# Point mutations in a nanobody designed against a peroxiredoxin

The nanobody covers a largely nonpolar surface on a peroxiredoxin from the TACK group of archaea. Helices rich in alanine and other hydrophobic residues form much of this patch, neighboring strands and loops complete it, and charged residues lie around it.

Target sequence: MKQCEQERVAIIINSTSYDRVDYALTIASTSAALGKEVHVLFTYGAIHRLLKGKADEIGEETNPWIRETFTKQLEKGFPKISEKLINLKKFDGKIYACVAAMALHNIIKDELVDEVNNVTGIAAFLEAAEGASMTLYV

Starting nanobody: QVQLVESGGGLVQAGGSLRLSCAASGSLFDIDFMGWYRQAPGKERELVAAIFLKTDATYYADSVKGRFTISRDNAKNTVYLQMNSLKPEDTAVYYCAAEELSRLRAYWGQGTQVTVSS

This is the structural model for those sequences.
């Protein structure tokens, strides 16, 4: 039997914390670069990272003991979350905004970065993720 | 448990209108939103419109904004999708969904075919 199907990776990002979103996007981009079909859902507080101009803010949502570390990394020219979203889309990764998270935060689609491919409910996302070789919750 | 039954699909000419209905049986107390997804052959399901039951806040996909209207009748436990100015690209199976976010659970209808001819 010949196996021709692209492996699917599904990632649900619940955390707004800069360091957790940053690492989740690194996993997503690396998986996409390895030729995997990557689907990433931003839900709950993580939806804030999809707001235009807000993706790269480091503040109270991020553990104080790591804030300075990430601030120094950005000063050294390490990629920002906003740049990782752009790169993920360049690798044909799919970025989804959770409709319930948008409602909870009074966010409309026009306020979200252009990198967002679709708006969906989490239950529909989980059904689309069925059969994924890797499903991650962050 | 919630059961959903769609109706109102069919064949319509471009520029025409259809009204989809989704009748729910069972308690909607724990349901956060109801909405309509659609799926064209070979494509993923996409969320077209949603209404949040506690607030009546609505969402519409960009492709249908201004043409489609979601509404509900609480007395009948029914959600409607009024589809105006239909285009051939609206052709799909339309699914009603009820989603309970705290339990990561969805209830789906059987789907109703909408076909828009040019």
């Amino acid at each position: 039997m010949k196996q021709c199907e692209q492996e699917r990776v599904a990632i649900i990002i619940n955390s707004t914390s800069y360091d957790r979103v940053d690492y989740a996007l690194t996993i997503a981009s690396t998986s996409a670069a390895l030729g995997k079909e990557v689907h990433v859902l931003f839900t709950y507080g993580a939806i804030h990272r999809l707001l235009k101009g807000k993706a790269d803010e480091i503040g109270e949502e991020t553990n104080p003991w790591i804030r300075e570390t990430f601030t120094k990394q950005l000063e050294k020219g390490f990629p920002k979350i906003s740049e990782k979203l752009i790169n993920l889309k360049k690798f044909d990764g799919k970025i989804y905004a959770c409709v319930a998270a948008m409602a909870l935060h009074n966010i409309i689609k026009d306020e979200l970065v252009d990198e967002v491919n679709n708006v969906t409910g989490i239950a529909a996302f989980l059904e689309a993720a069925e059969g994924a070789s890797m499903t991650l919750y962050v | 448990q919630v059961q959903l039954v769609e109706s109102g699909g069919g064949l319509v000419q471009a520029g025409g209108s259809l009204r989809l209905s989704c009748a729910a049986s069972g308690s909607l107390f724990d349901i956060d939103f109801m909405g309509w997804y659609r799926q064209a052959p070979g494509k993923e399901r996409e969320l077209v419109a949603a209404i949040f039951l506690k607030t009546d806040a609505t969402y519409y996909a960009d492709s249908v904004k201004g043409r489609f209207t979601i509404s509900r009748d609480n007395a009948k436990n029914t959600v409607y999708l009024q589809m105006n100015s239909l285009k051939p690209e609206d052709t799909a199976v339309y699914y009603c969904a009820a989603e309970e976010l705290s339990r990561l659970r969805a209830y789906w209808g059987q789907g109703t075919q909408v076909t828009v001819s040019s």

All structures and outcomes come from computational prediction, and none is measured in the laboratory. Each variant adds one mutation to the working design, the best sequence up to that point. Numbering is sequential along each chain and follows no antibody scheme.

## 1. A106I

Binder residue A106, in CDR3, only grazes target A123. The A106I variant, set against the starting nanobody, is predicted to be a stronger binder, and it becomes the working design. I106 lies against target A123, A124 and E127, so the larger side chain probably covers helical surface that alanine leaves open.

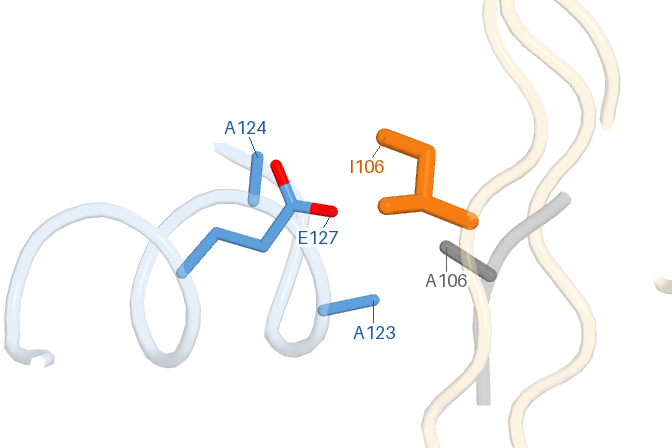
A106I beside target A123, A124 and E127, with the old side chain in gray, the new one in orange and target residues in blue. The close-ups each come from a single predicted structure, whose polar contacts are dashed; the text follows the consensus of the predictions, so the two can differ.

## 2. R105K

Binder R105, also in CDR3, makes marginal contact with target A123. The predicted consequence of R105K is roughly preserved binding, and the working design keeps arginine. Lysine has the same charge and the same slight contact, which likely explains why the exchange matters little.

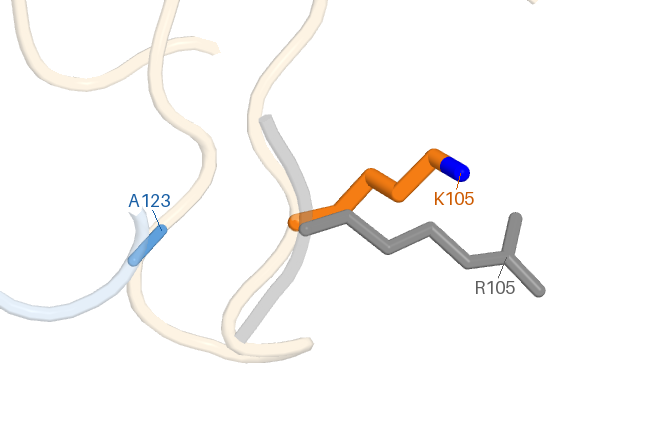
R105K beside target A123.

## 3. L104K

In CDR3, binder L104 rests against target I122 and L126. Once L104K is made, the modelled interaction is undermined, so leucine stays. Lysine still reaches L126 but loses I122, and its charged tip is probably a poor match for these hydrophobic helix residues.

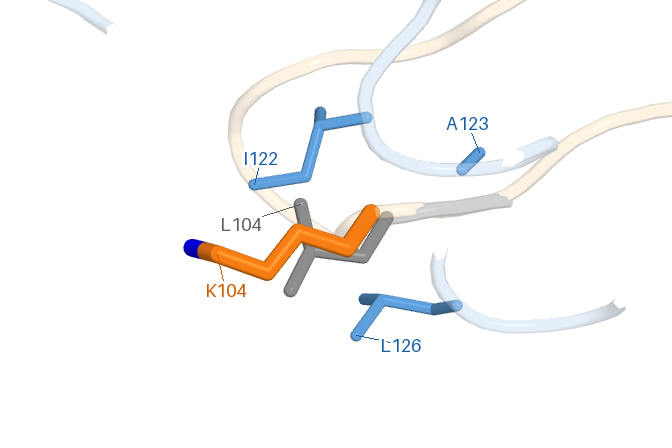
L104K with target I122, A123 and L126.

## 4. F52S

Binder F52, in CDR2, covers V99, A100 and A103 on a target helix. F52S yields a binder expected to grip the target less firmly than the working design, and it is set aside.

Serine has no lasting contact with the target. Binder F33 now reaches target A100 and A103, and binder E99 gains a hydrogen bond to the backbone of target I122, but these adjustments apparently do not make up for the missing ring.

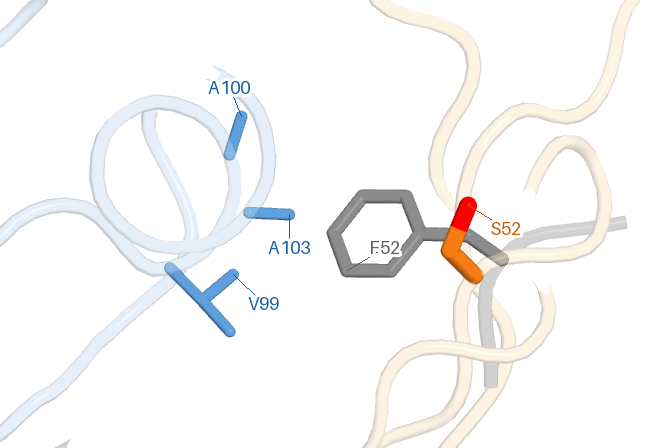
F52S with target V99, A100 and A103.

## 5. F52L

F52L replaces the same ring over target V99, A100 and A103 with a branched aliphatic side chain. Set against the working design, this variant is predicted to be a far weaker binder and is dropped. The complex cannot be modelled reliably, so contacts offer no explanation. The result suggests that hydrophobicity alone is insufficient here.

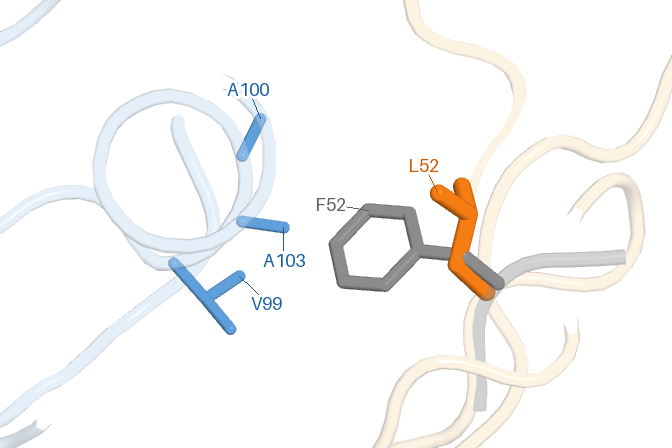
F52L with target V99, A100 and A103.

## 6. E99Y

Binder E99, in CDR3, forms a hydrogen bond to the backbone of target A123. The computed consequence of E99Y is greatly weakened binding, and glutamate is retained. No trustworthy placement of the variant emerges. Carboxylates are good partners for exposed backbone NH groups at the start of a helix, a role that tyrosine plausibly cannot fill.

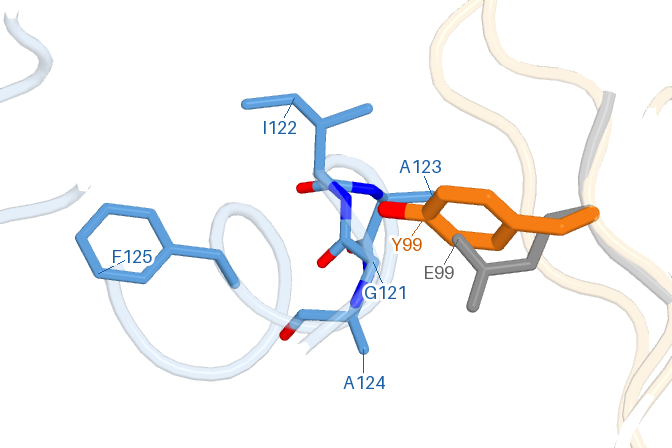
E99Y, overlaid on the working design's pose, with target G121 through F125.

## 7. A57Y

Binder A57, in CDR2, has no consistent contact with the target. Once A57Y is made, the predicted interaction is strengthened, and the mutation joins A106I in the working design. Tyrosine lies against target M102 and A103 and forms a hydrogen bond to the backbone of I107. The gain likely comes from extending the interface toward the end of that helix.

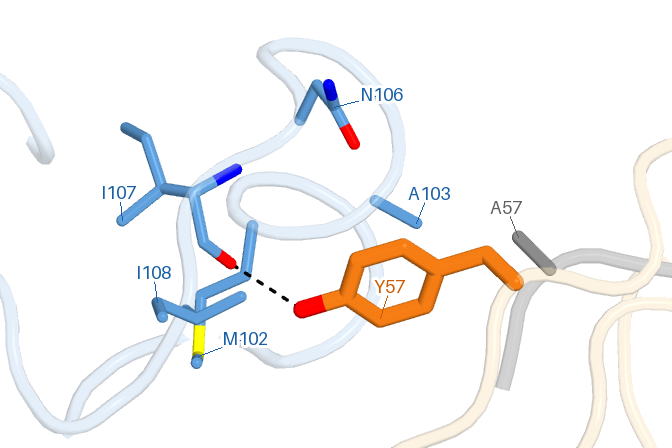
A57Y with target M102, A103, N106, I107 and I108.

## 8. E99M

In the working design, binder E99 touches target G121 and A123 and retains its hydrogen bond to the A123 backbone. E99M yields a binder predicted to hold the target far less firmly, and it is discarded. Its pose is too uncertain to interpret. Methionine is flexible and close to glutamate in size, so this result and E99Y together point to a need for the carboxylate.

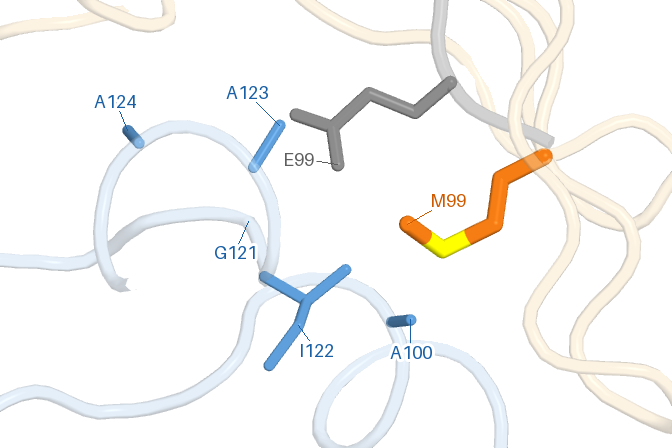
E99M with target A100 and G121 through A124.

## 9. F33L

Binder F33, in CDR1, sits against target V99. The F33L variant is a weaker predicted binder than the working design and is not carried forward. Leucine only brushes V99, which suggests that it lacks the reach or flat surface of the aromatic ring.

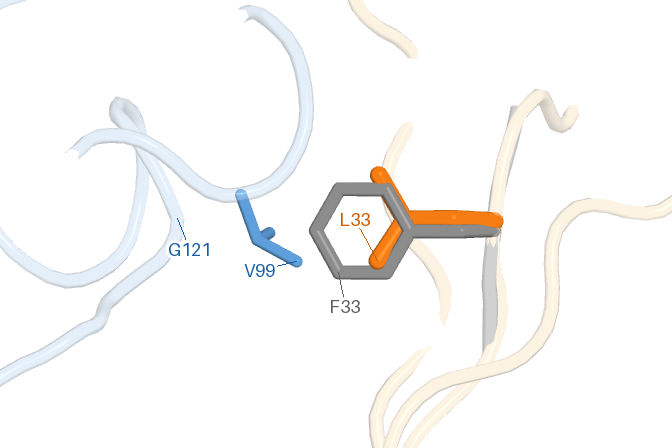
F33L with target V99 and G121.

## 10. Y59M

Binder Y59, in CDR2, spans target V99 and M102 on the helix and V119 on a strand. The modelled consequence of Y59M is much weaker binding, so tyrosine stays. Methionine keeps V99 and V119 but loses M102, while binder D62 gains contact with target K109. A broad, rigid ring probably covers this hydrophobic cluster better than a narrow, flexible chain.

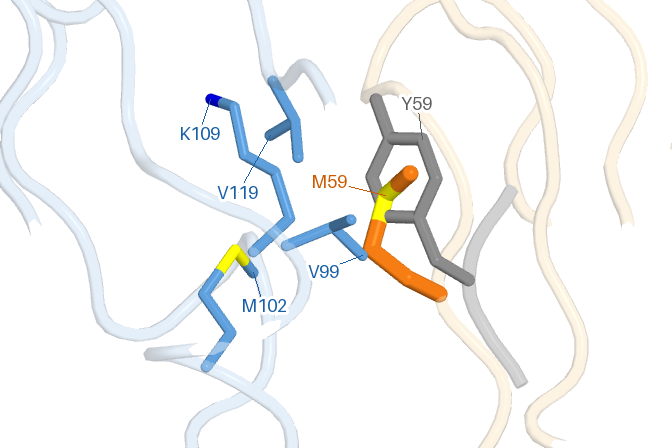
Y59M with target V99, M102, K109 and V119.

## 11. Y57F

Y57F removes the hydroxyl from binder Y57, which contacts target M102 and A103 and bonds to the I107 backbone. With this mutation, the predicted interaction is essentially preserved, and the working design keeps tyrosine. Phenylalanine loses the hydrogen bond, retains M102 and A103, and adds target N106. The ring therefore seems to supply most of the benefit, although the new contact may offset the lost bond.

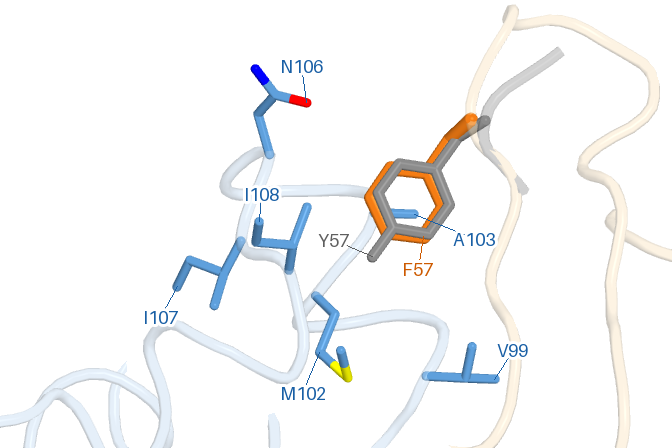
Y57F with target residues including M102, A103, N106 and I107.

## 12. F33W

F33W enlarges the binder's CDR1 ring that rests on target V99. It yields a binder expected to grip the target more firmly, and it joins A57Y and A106I in the working design.

Tryptophan also contacts V99, and binder Y37, in the framework, gains a hydrogen bond to target T120. Taken with F33L, this suggests that a large aromatic suits the position, though the benefit may come partly through Y37.

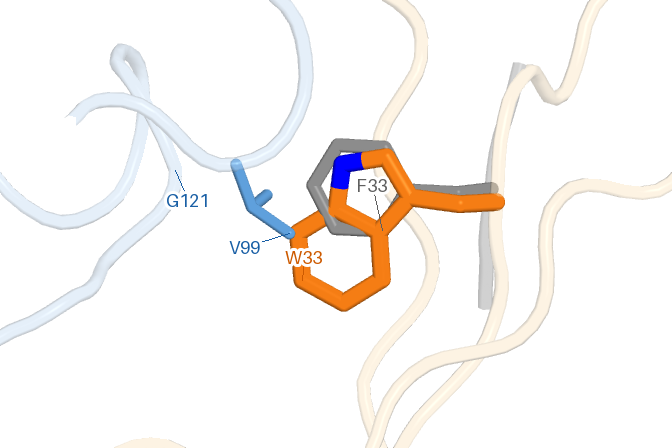
F33W with target V99 and G121.

## 13. F52I

F52I puts a β-branched side chain where binder F52 meets target V99, A100 and A103. Set against the working design, the variant is computed to be a far weaker binder, and phenylalanine remains.

The nanobody shifts on the target, with I52 touching M102 and A103. Binder Y57 trades target A103 and its I107 hydrogen bond for contact with I108 and a bond to the K109 backbone. Binder Y37 loses its bond to target T120, while binder R45 gains a salt bridge to target E127. Considered alongside serine and leucine, isoleucine suggests that the flat ring helps seat the nanobody on this helix.

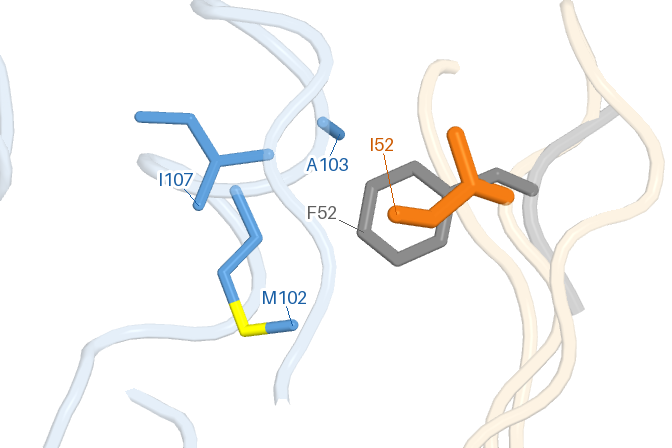
F52I, with the previous binder overlaid on the variant's pose, beside target M102, A103 and I107.

## 14. L101V

Binder L101, in CDR3, contacts target A100. The predicted consequence of L101V is about the same binding, and leucine is kept. Valine still reaches A100, so the extra length of leucine appears to add little.

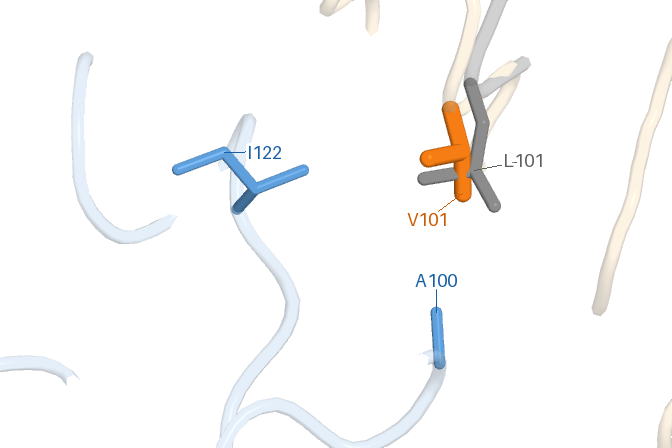
L101V with target A100 and I122.

## 15. Y59P

Y59P replaces the binder ring that bridges target V99, M102 and V119. Once it is made, the modelled interaction is severely undermined, and the variant is dropped. Proline touches only V99. As with methionine, incomplete coverage of the cluster is a likely cause, and proline may also distort the binder's backbone.

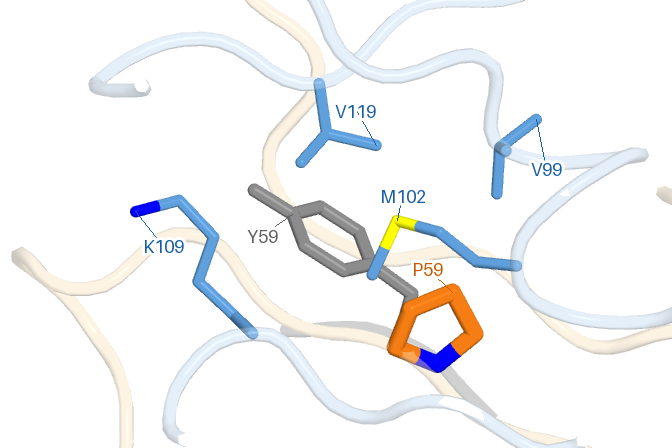
Y59P with target V99, M102, K109 and V119.

## The resulting design

The best design overall carries F33W, A57Y and A106I. It is predicted to bind far more strongly than the starting nanobody, and its interface is modelled with confidence.

Final sequence: QVQLVESGGGLVQAGGSLRLSCAASGSLFDIDWMGWYRQAPGKERELVAAIFLKTDYTYYADSVKGRFTISRDNAKNTVYLQMNSLKPEDTAVYYCAAEELSRLRIYWGQGTQVTVSS

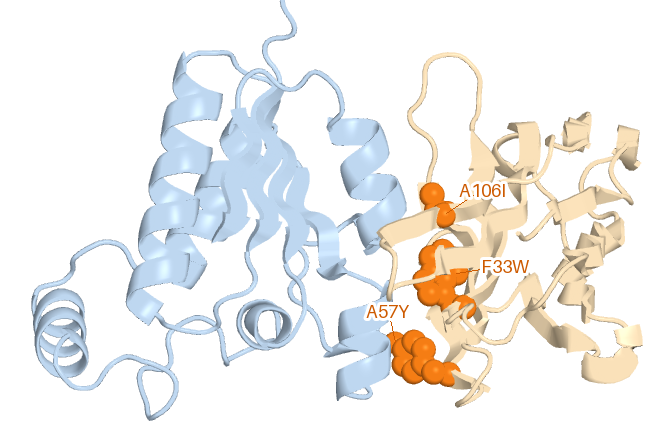
The final complex, with the target in pale blue, the binder in pale orange and the side chains changed by F33W, A57Y and A106I as orange spheres.

## What this target wants from a binder

The predictions favor aromatic side chains over the target helix from V99 to A103. On the binder, that means tryptophan at 33, phenylalanine at 52, tyrosine or phenylalanine at 57, and tyrosine at 59. Along the target helix from I122 to E127, they favor binder E99, which bonds to the backbone, together with the hydrophobic L104 and I106. Each retained mutation enlarges a side chain beside one of these helices.

The binder's framework also contributes contacts, although no variant tests them. Its Y37, L47 and W108 meet the target stretch from V119 to E127, its E44 bonds to target Y96, and its D62 and K65 form salt bridges with target K109 and D110, respectively.

The conservative mutations R105K and L101V appear tolerated. The predictions argue against removing the binder's aromatic rings at 33, 52 or 59, even for other hydrophobic residues, against replacing the carboxylate at 99, and against placing lysine at 104.